Design review: a minibinder for a RES domain-containing protein

The target is a RES domain-containing protein from a Verrucomicrobiota bacterium, and the sequence used may be a single domain of it. Its binding site consists mostly of strands and loops, with aromatic and aliphatic side chains lying alongside arginines and aspartates.

Target sequence: MPSSQHVYEVRPRRDHRGVDLISDALPFGSLWYTKPDDAIEYAKFRSRSCDAVIRVYDVAGNVIETRENAGDFKEW

Starting binder, a helical design of 78 residues: SPPRLSIDEGMDLLNDIYAENGLDVEAQYRAMRAILEKFGLDPEEAEKDSKIAREFIAEVLSDEENIEEVKEIVKENQ

The predicted pose of the binder on its target:
Amino acid sequence: MPSSQHVYEVRPRRDHRGVDLISDALPFGSLWYTKPDDAIEYAKFRSRSCDAVIRVYDVAGNVIETRENAGDFKEW
Amino acid sequence: SPPRLSIDEGMDLLNDIYAENGLDVEAQYRAMRAILEKFGLDPEEAEKDSKIAREFIAEVLSDEENIEEVKEIVKENQ
Repeated sequence: MPSSQHVYEVRPRRDHRGVDLISDALPFGSLWYTKPDDAIEYAKFRSRSCDAVIRVYDVAGNVIETRENAGDFKEW
Repeated sequence: SPPRLSIDEGMDLLNDIYAENGLDVEAQYRAMRAILEKFGLDPEEAEKDSKIAREFIAEVLSDEENIEEVKEIVKENQ
């Protein structure tokens, strides 16, 4: 049961000016990034102490990649 | 009454403004806190639940005069 898993969405902007990183785990719910990989890395950084799932979307709204990030607890 | 913009539309507009000004993550957080304070929402309260800030932003940006003020705040926090 996922009771503490955080969900991050990486969605492309229609004007091709980067992506939005969207999550209820962010202080204000979203951030803008020029590159998808930067958004993904920030989500991993934010979730180092808890489990997270990062979903990457295409312009049509389909999930094209899902990455799971285990928190520090799983490291050792 | 409900705001003219949905939560998604408000955040999309705010992110457009961020993109036009090239704000990095720290600048986006500074700008958001300044916007919240300007329009009367305590940033610490908004940080407890991200939906609070997103709903407030949709309400703020539903007024076109507020959009221009938000643009000014964002420019100041680049």

Every structure and outcome here is computed, and none has been measured in an experiment.

In the starting model, binder helix 1 meets target Arg13, Asp20 and Trp32. Helix 2 runs along the target stretch from Pro27 to Tyr33, while helices 3 and 4 reach the loop bearing target Asp24 and Phe28. Each mutant is made from, and compared with, the best design so far, called the template. Swaps are always in the binder, and target residues are labelled as such.

1. Met11→Gln and Ser50→Met. Met11 in helix 1 grazes target Phe28 and Ser30, and Ser50 in helix 4 rests against that phenylalanine. The mutant is predicted to bind far more weakly. It has no reliable placement on the target, though methionine may be too long for the space at position 50.

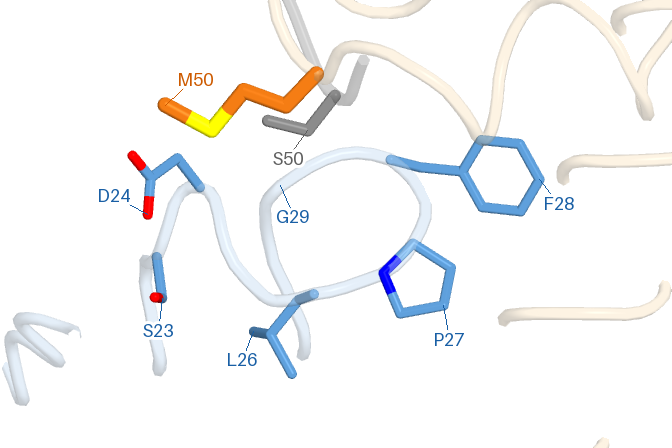
Ser50→Met near target Asp24, Pro27 and Phe28, with the old side chain gray, the new one orange and target residues blue. These views use one predicted model apiece and draw its polar contacts as dashes; the text goes by what most predictions agree on, which may be fewer bonds.

2. Tyr18→Trp and Pro43→Phe. Tyr18 in helix 1 just reaches target Trp32, and Pro43 in helix 3 just reaches target Phe28. A weaker binder is expected. Both new rings settle against those aromatics, but binder Asp12 loses its hydrogen bond and salt bridge to target Arg13, which may outweigh the added packing.

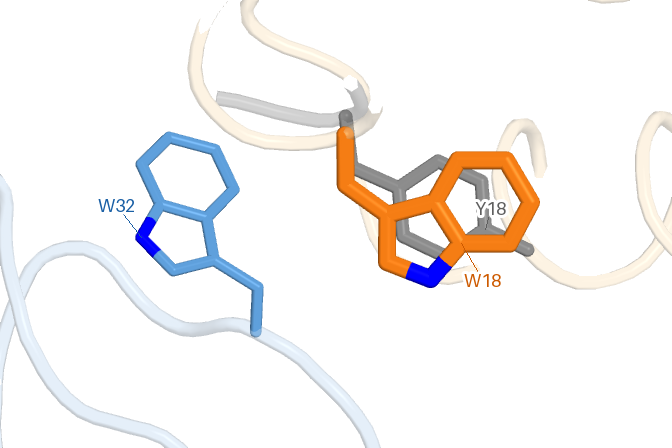
Tyr18→Trp beside target Trp32.

3. Asp16→Val and Tyr18→Trp, both in helix 1. Asp16 forms a salt bridge with target Arg13, close to the like charge of target Asp15, while Tyr18 skims target Trp32. The pair is predicted to be strongly deleterious. The binding geometry is uncertain, but losing the salt bridge could cost more than relieving the repulsion gains.

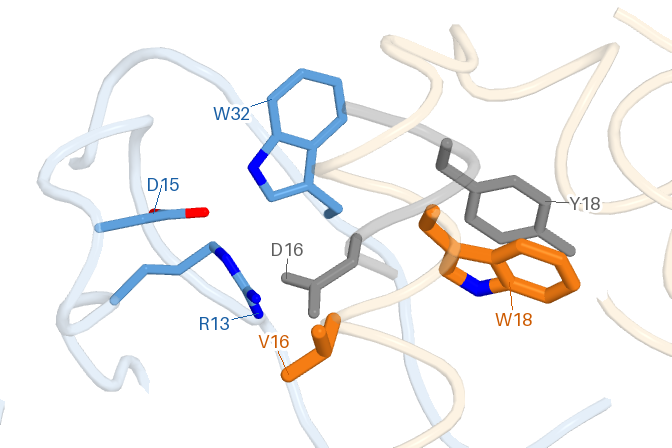
Asp16→Val and Tyr18→Trp with target Arg13, Asp15 and Trp32.

4. Asn15→Leu and Ile52→Leu. Asn15 in helix 1 hydrogen-bonds to target Asp20 and lies against target Trp32, whereas Ile52 in helix 4 has no lasting target contact. This mutant is expected to be a much stronger binder and becomes the template. Leu15 gives up the hydrogen bond but fits against target Asp20, Ser30, Leu31 and Trp32. Binder Ala46, Glu47 and Ser50 also gain contacts with the target loop. Broader nonpolar packing by Leu15 is the likely reason, although neither swap is tested alone.

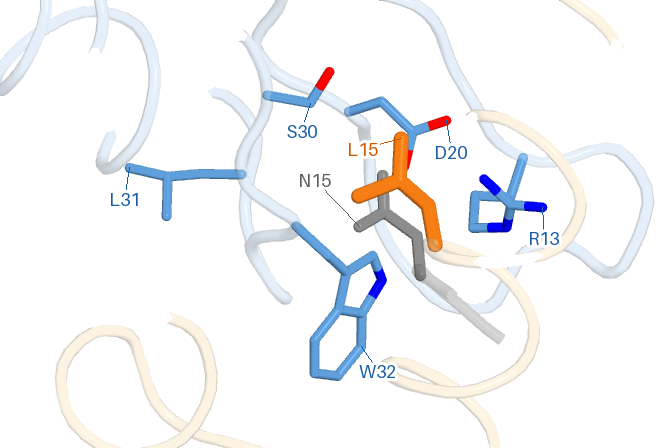
Asn15→Leu among target Asp20, Ser30, Leu31 and Trp32.

5. Gln28→Trp and Ala46→Ile. Gln28 in helix 2 lies across target Leu31 and Trp32 and hydrogen-bonds to the latter's backbone. Ala46 in helix 3 touches target Phe28. By the model, the mutant is much less likely to bind. It docks differently, with Trp28 on target Leu31, Ile46 on target Trp32 and the backbone bond gone, suggesting that the original arrangement cannot hold the extra bulk.

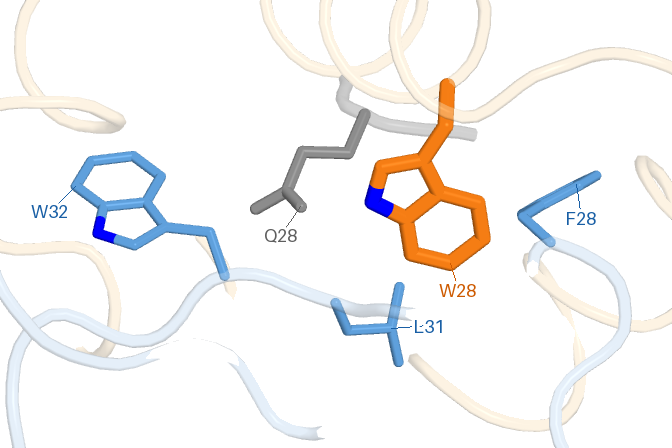
Gln28→Trp with target Phe28, Leu31 and Trp32.

6. Leu15→Phe and Val25→Trp. Leu15 covers target Asp20 and Ser30 through Trp32, and Val25 in helix 2 sits against target Leu31 and Tyr33. Predicted binding is much weaker. No dependable complex emerges, perhaps because large rings crowd places that suit smaller aliphatic groups.

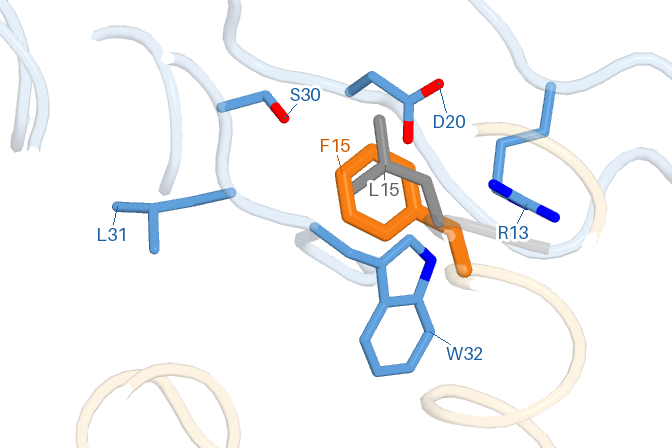
Leu15→Phe near target Asp20, Leu31 and Trp32.

7. Asp12→Gln and Tyr29→Met. Asp12 in helix 1 holds target Arg13 through a salt bridge and a backbone hydrogen bond. Tyr29 in helix 2 spans target Pro27, Phe28 and Leu31. Together the swaps are predicted to be deleterious. Gln12 only brushes target Arg13 and Asp20, Met29 misses target Leu31, and a salt bridge from binder Glu20 to target Arg17 disappears. Both charge pairing and packing probably suffer.

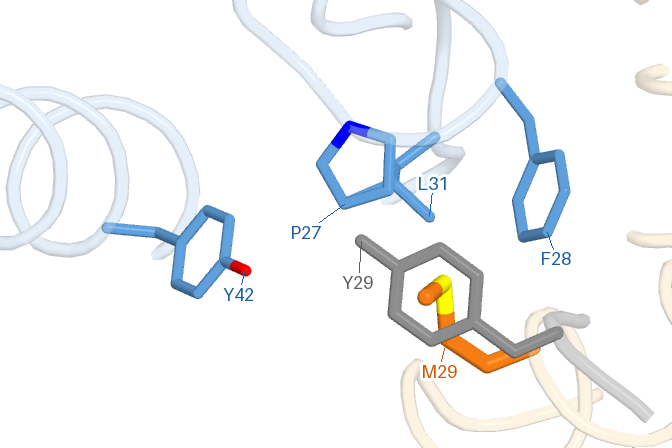
Tyr29→Met with target Pro27, Phe28, Leu31 and Tyr42.

8. Leu36→Phe and Arg54→Tyr. Leu36 in helix 2 leans on target Phe28, and Arg54 in helix 4 pairs with target Asp24. The result is expected to be a far weaker binder. Its contacts cannot be assigned reliably, but tyrosine lacks the charge for a salt bridge, and the new phenylalanine may crowd the target's ring.

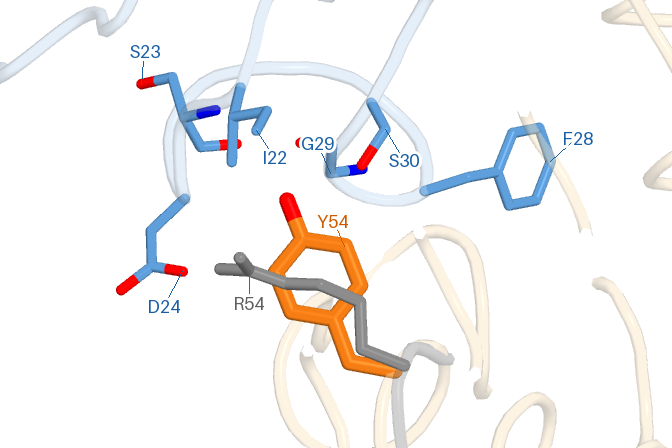
Arg54→Tyr laid onto the template's pose, near target Ser23, Asp24 and Gly29.

9. Tyr18→Met and Gln28→Trp. Both original residues meet target Trp32, Tyr18 glancingly and Gln28 through packing and a hydrogen bond to its backbone. The model makes binding much less likely and finds no convincing placement. As in mutant 5, tryptophan at position 28 may be unable to stand in for the slender amide.

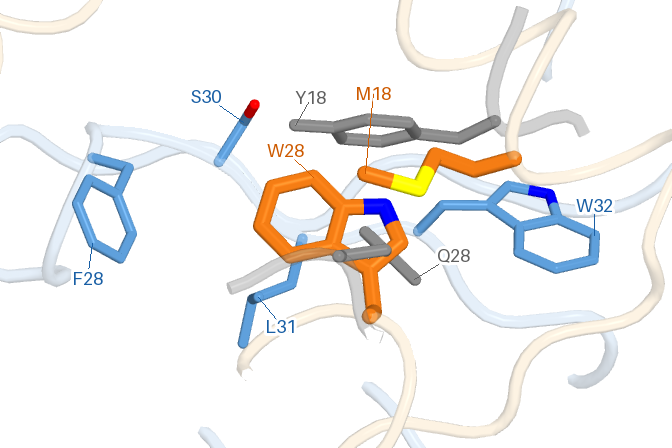
Gln28→Trp and Tyr18→Met with target Phe28, Leu31 and Trp32.

10. Tyr18→Gly and Glu47→Arg. Tyr18 lies at the fringe of target Trp32, and Glu47 in helix 3 rests on target Pro27 and Phe28. The predicted effect is strongly deleterious, with the docking unresolved. Glycine could loosen helix 1 and the charge reversal could disturb helix 3, but no contacts confirm either idea.

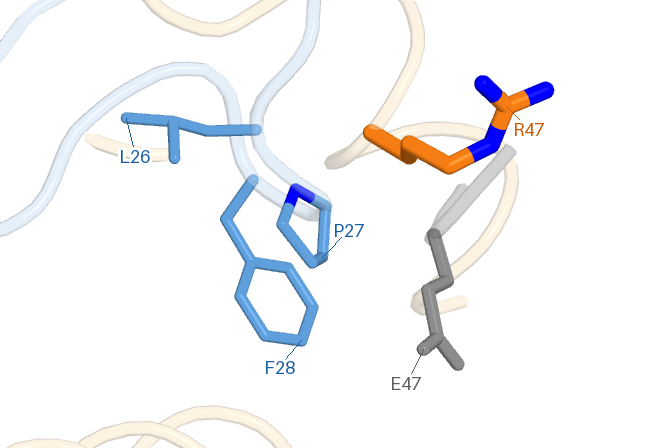
Glu47→Arg beside target Leu26, Pro27 and Phe28.

11. Leu15→Arg and Gln28→Val. Leu15 and Gln28 both press against target Leu31 and Trp32, with Gln28 also bonding to the strand's backbone. This mutant is predicted to bind much more weakly, and its position on the target is unclear. Valine's side chain cannot supply that bond, and arginine may be repelled by nearby target Arg13.

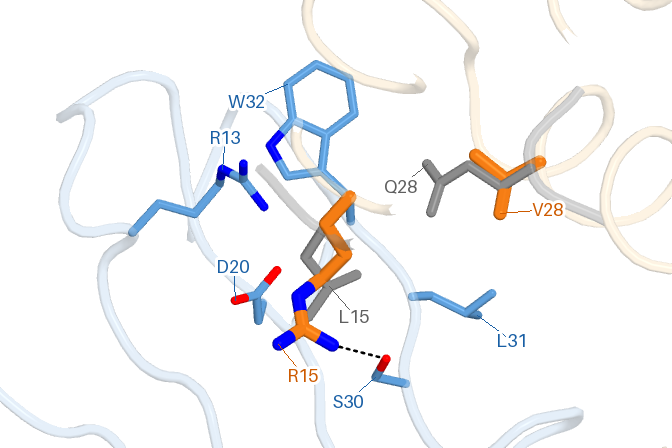
Leu15→Arg and Gln28→Val with target Arg13, Asp20, Leu31 and Trp32.

12. Leu15→Phe and Glu26→Asp. Leu15 nestles against target Asp20, Ser30, Leu31 and Trp32, while Glu26 in helix 2 has no consistent target partner. A much weaker binder is expected. Phe15 touches the same residues as leucine, yet binder Ser50 loses its hold on target Asp24 and Phe28. The larger ring may shift the binder, though aspartate's lower helix propensity could also contribute.

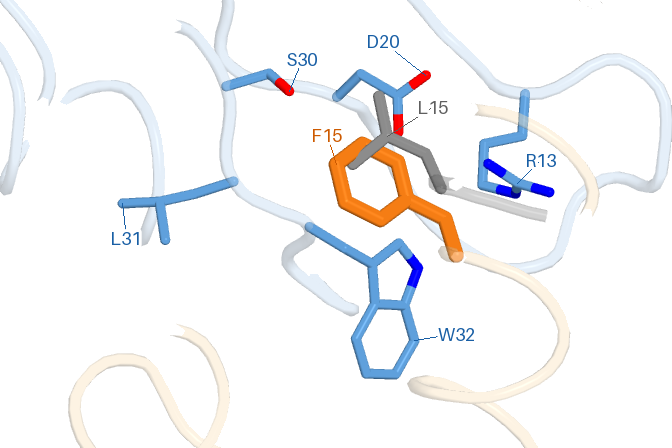
Leu15→Phe among target Arg13, Asp20, Ser30, Leu31 and Trp32.

13. Tyr29→Thr and Ala53→Gln. Tyr29 covers target Pro27, Phe28 and Leu31, and Ala53 in helix 4 adjoins the same phenylalanine. The combination is far less likely to bind, by the model. Thr29 retains only target Phe28, while Gln53 adds hydrogen bonds to the backbone of target Pro27 and Gly29. These apparently cannot offset the reduced packing and the salt bridges lost by binder Asp12 and Glu20.

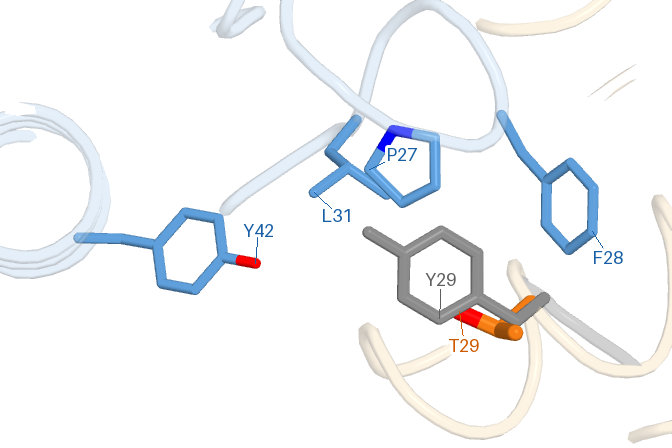
Tyr29→Thr with target Pro27, Phe28, Leu31 and Tyr42.

14. Ala19→Glu and Arg33→Glu. Ala19 in helix 1 contacts target Trp32, and Arg33 in helix 2 lies along target Phe28. These swaps are predicted to be highly deleterious. Glu19 gains a salt bridge to target Arg13 but approaches target Asp15, and binder Glu20 loses its link to target Arg17. Glu33 hardly reaches target Phe28. Crowded negative charge and poorer cover for that ring are plausible causes.

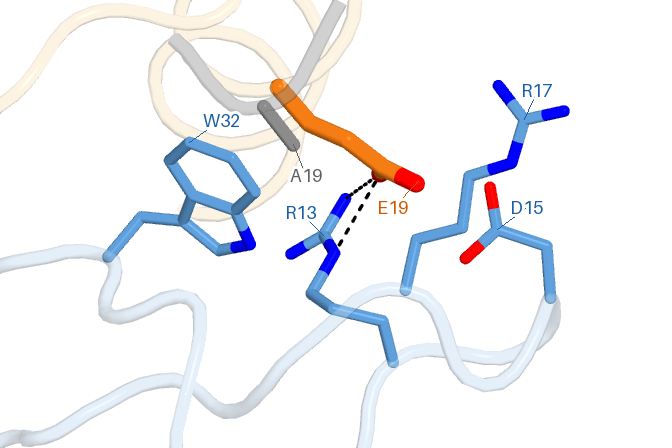
Ala19→Glu near target Arg13, Asp15, Arg17 and Trp32.

15. Leu23→Ser and Leu41→Gly, both in binder loops. Leu23 makes marginal contact with target Trp32, and Leu41 has no persistent target contact. The mutant is predicted to bind more tightly and is carried forward as the template. Neither new residue adds a contact. Elsewhere, Tyr18 settles on target Trp32, Tyr29 regains a hydrogen bond to target Tyr42 present at the start, and Arg54 bonds to the backbone of target Gly29. Ser50 leaves target Phe28 and the backbone of target Asp24. The benefit seems indirect, perhaps from more pliable loops letting the helices seat better.

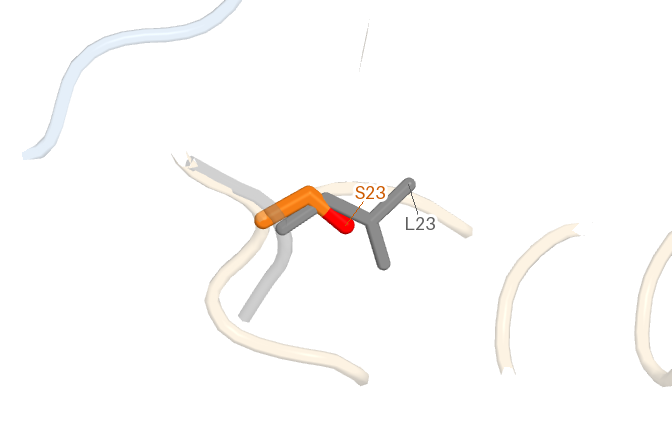
Leu23→Ser, with no target residue close enough to be drawn.

16. Met11→Ile and Arg54→Val. Met11 lightly touches target Phe28 and Ser30, while Arg54 links to target Asp24 and the backbone of target Gly29. Much weaker binding is predicted, without a trustworthy docked structure. Valine, like tyrosine in mutant 8, cannot make the salt bridge, which may explain both results.

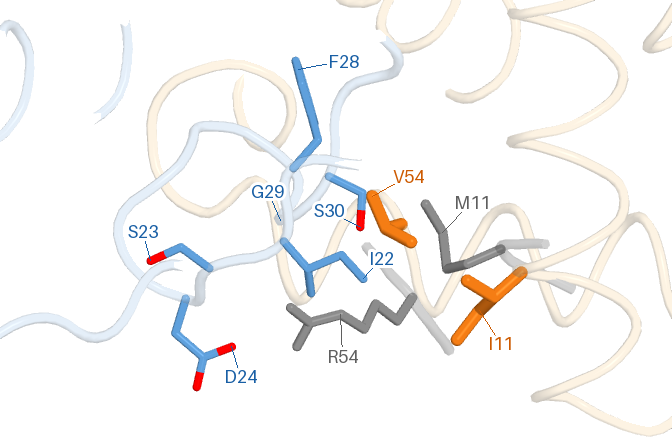
Arg54→Val and Met11→Ile laid onto the template's pose, with target Asp24, Phe28, Gly29 and Ser30.

17. Gln28→Met and Ser50→Ala. Gln28 hydrogen-bonds to the backbone of target Trp32, and Ser50 still hydrogen-bonds to target Asp24. The mutant is expected to be a far weaker binder, and the model cannot place it with confidence. Both swaps roughly preserve size while removing polar groups, which points to the hydrogen bonds.

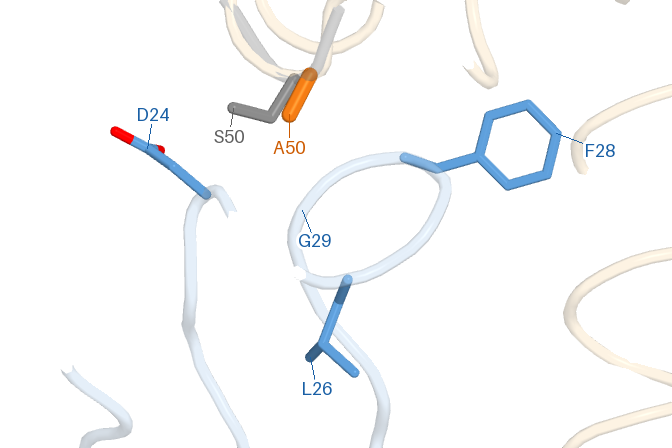
Ser50→Ala laid onto the template's pose, near target Asp24, Leu26 and Phe28.

18. Tyr29→Lys and Ser50→Ala. Tyr29 lies over target Pro27, Phe28 and Leu31 and bonds to target Tyr42, while Ser50 bonds to target Asp24. By the model, binding is less likely. Lys29 lets go of target Leu31 and Tyr42, and Ala50 touches target Asp24 without bonding, losses that could account for the decline. Mutant 17 shares Ser50→Ala and falls further, suggesting that its Gln28 swap is costly.

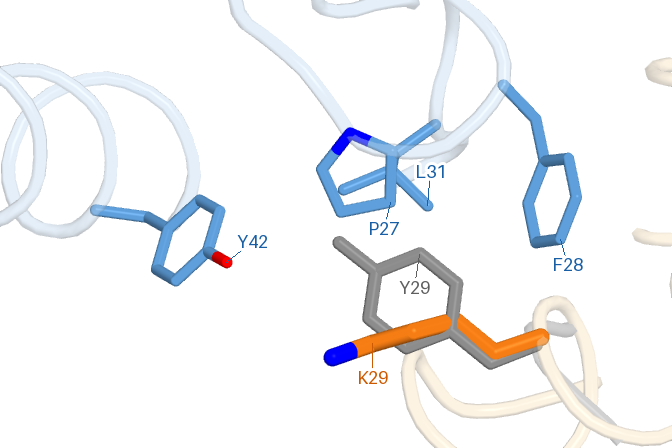
Tyr29→Lys with target Pro27, Phe28, Leu31 and Tyr42.

19. Asp12→Gln and Leu15→Ser. Asp12 pairs with target Arg13, and Leu15 fills the space by target Asp20, Ser30, Leu31 and Trp32. The mutant is predicted to bind more weakly. Gln12 scarcely meets target Arg13, while Ser15 hydrogen-bonds to target Arg13 and Asp20. The new bonds seem not to repay the lost salt bridge and nonpolar packing.

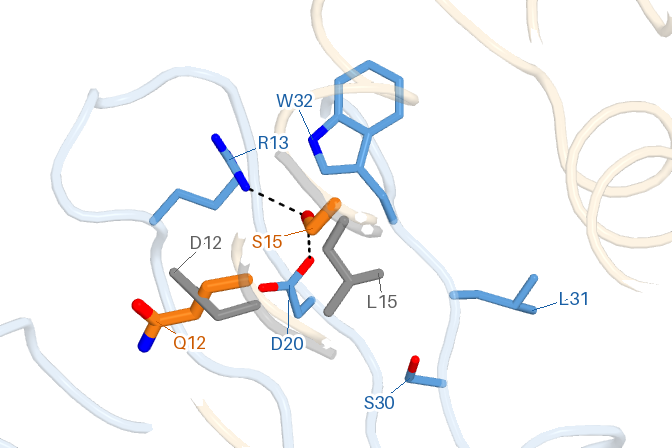
Leu15→Ser and Asp12→Gln with target Arg13, Asp20 and Trp32.

The best design overall is mutant 15, which carries Asn15→Leu, Leu23→Ser, Leu41→Gly and Ile52→Leu. It is predicted to bind far more tightly than the starting design, and its interface is modelled with confidence.

Final sequence: SPPRLSIDEGMDLLLDIYAENGSDVEAQYRAMRAILEKFGGDPEEAEKDSKLAREFIAEVLSDEENIEEVKEIVKENQ

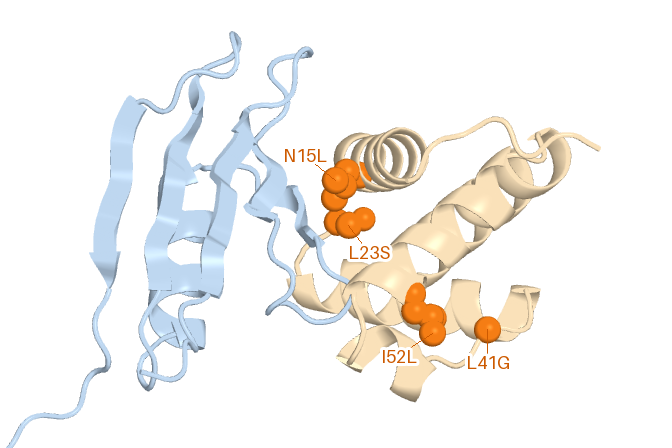
The final complex, with the target pale blue, the binder pale orange and side chains that differ from the start as orange spheres.

Because the swaps come in pairs, what this target wants at any single position is an inference. On the target strand around Leu31 and Trp32, the predictions favor a medium aliphatic side chain at binder position 15, where leucine fares better than asparagine, serine, phenylalanine or arginine. They also favor Gln28, which combines packing with a hydrogen bond to the target backbone. Binder Tyr18, Ala19 and Val25 complete this patch. Target Phe28 is surrounded by binder Tyr29, Met32, Arg33, Leu36, Ala46, Glu47 and Ala53, with the tyrosine also reaching target Leu31 and Tyr42.

Around this core, the predictions favor complementary polar groups: acids at binder positions 12 and 16 for target Arg13, Glu20 for target Arg17, and Ser50 and Arg54 for target Asp24. Small residues at loop positions 23 and 41 appear to help indirectly. The predictions disfavor adding bulky aromatics at the interface, replacing Gln28 or Tyr29, and giving up established packing or salt bridges in exchange for a new polar contact.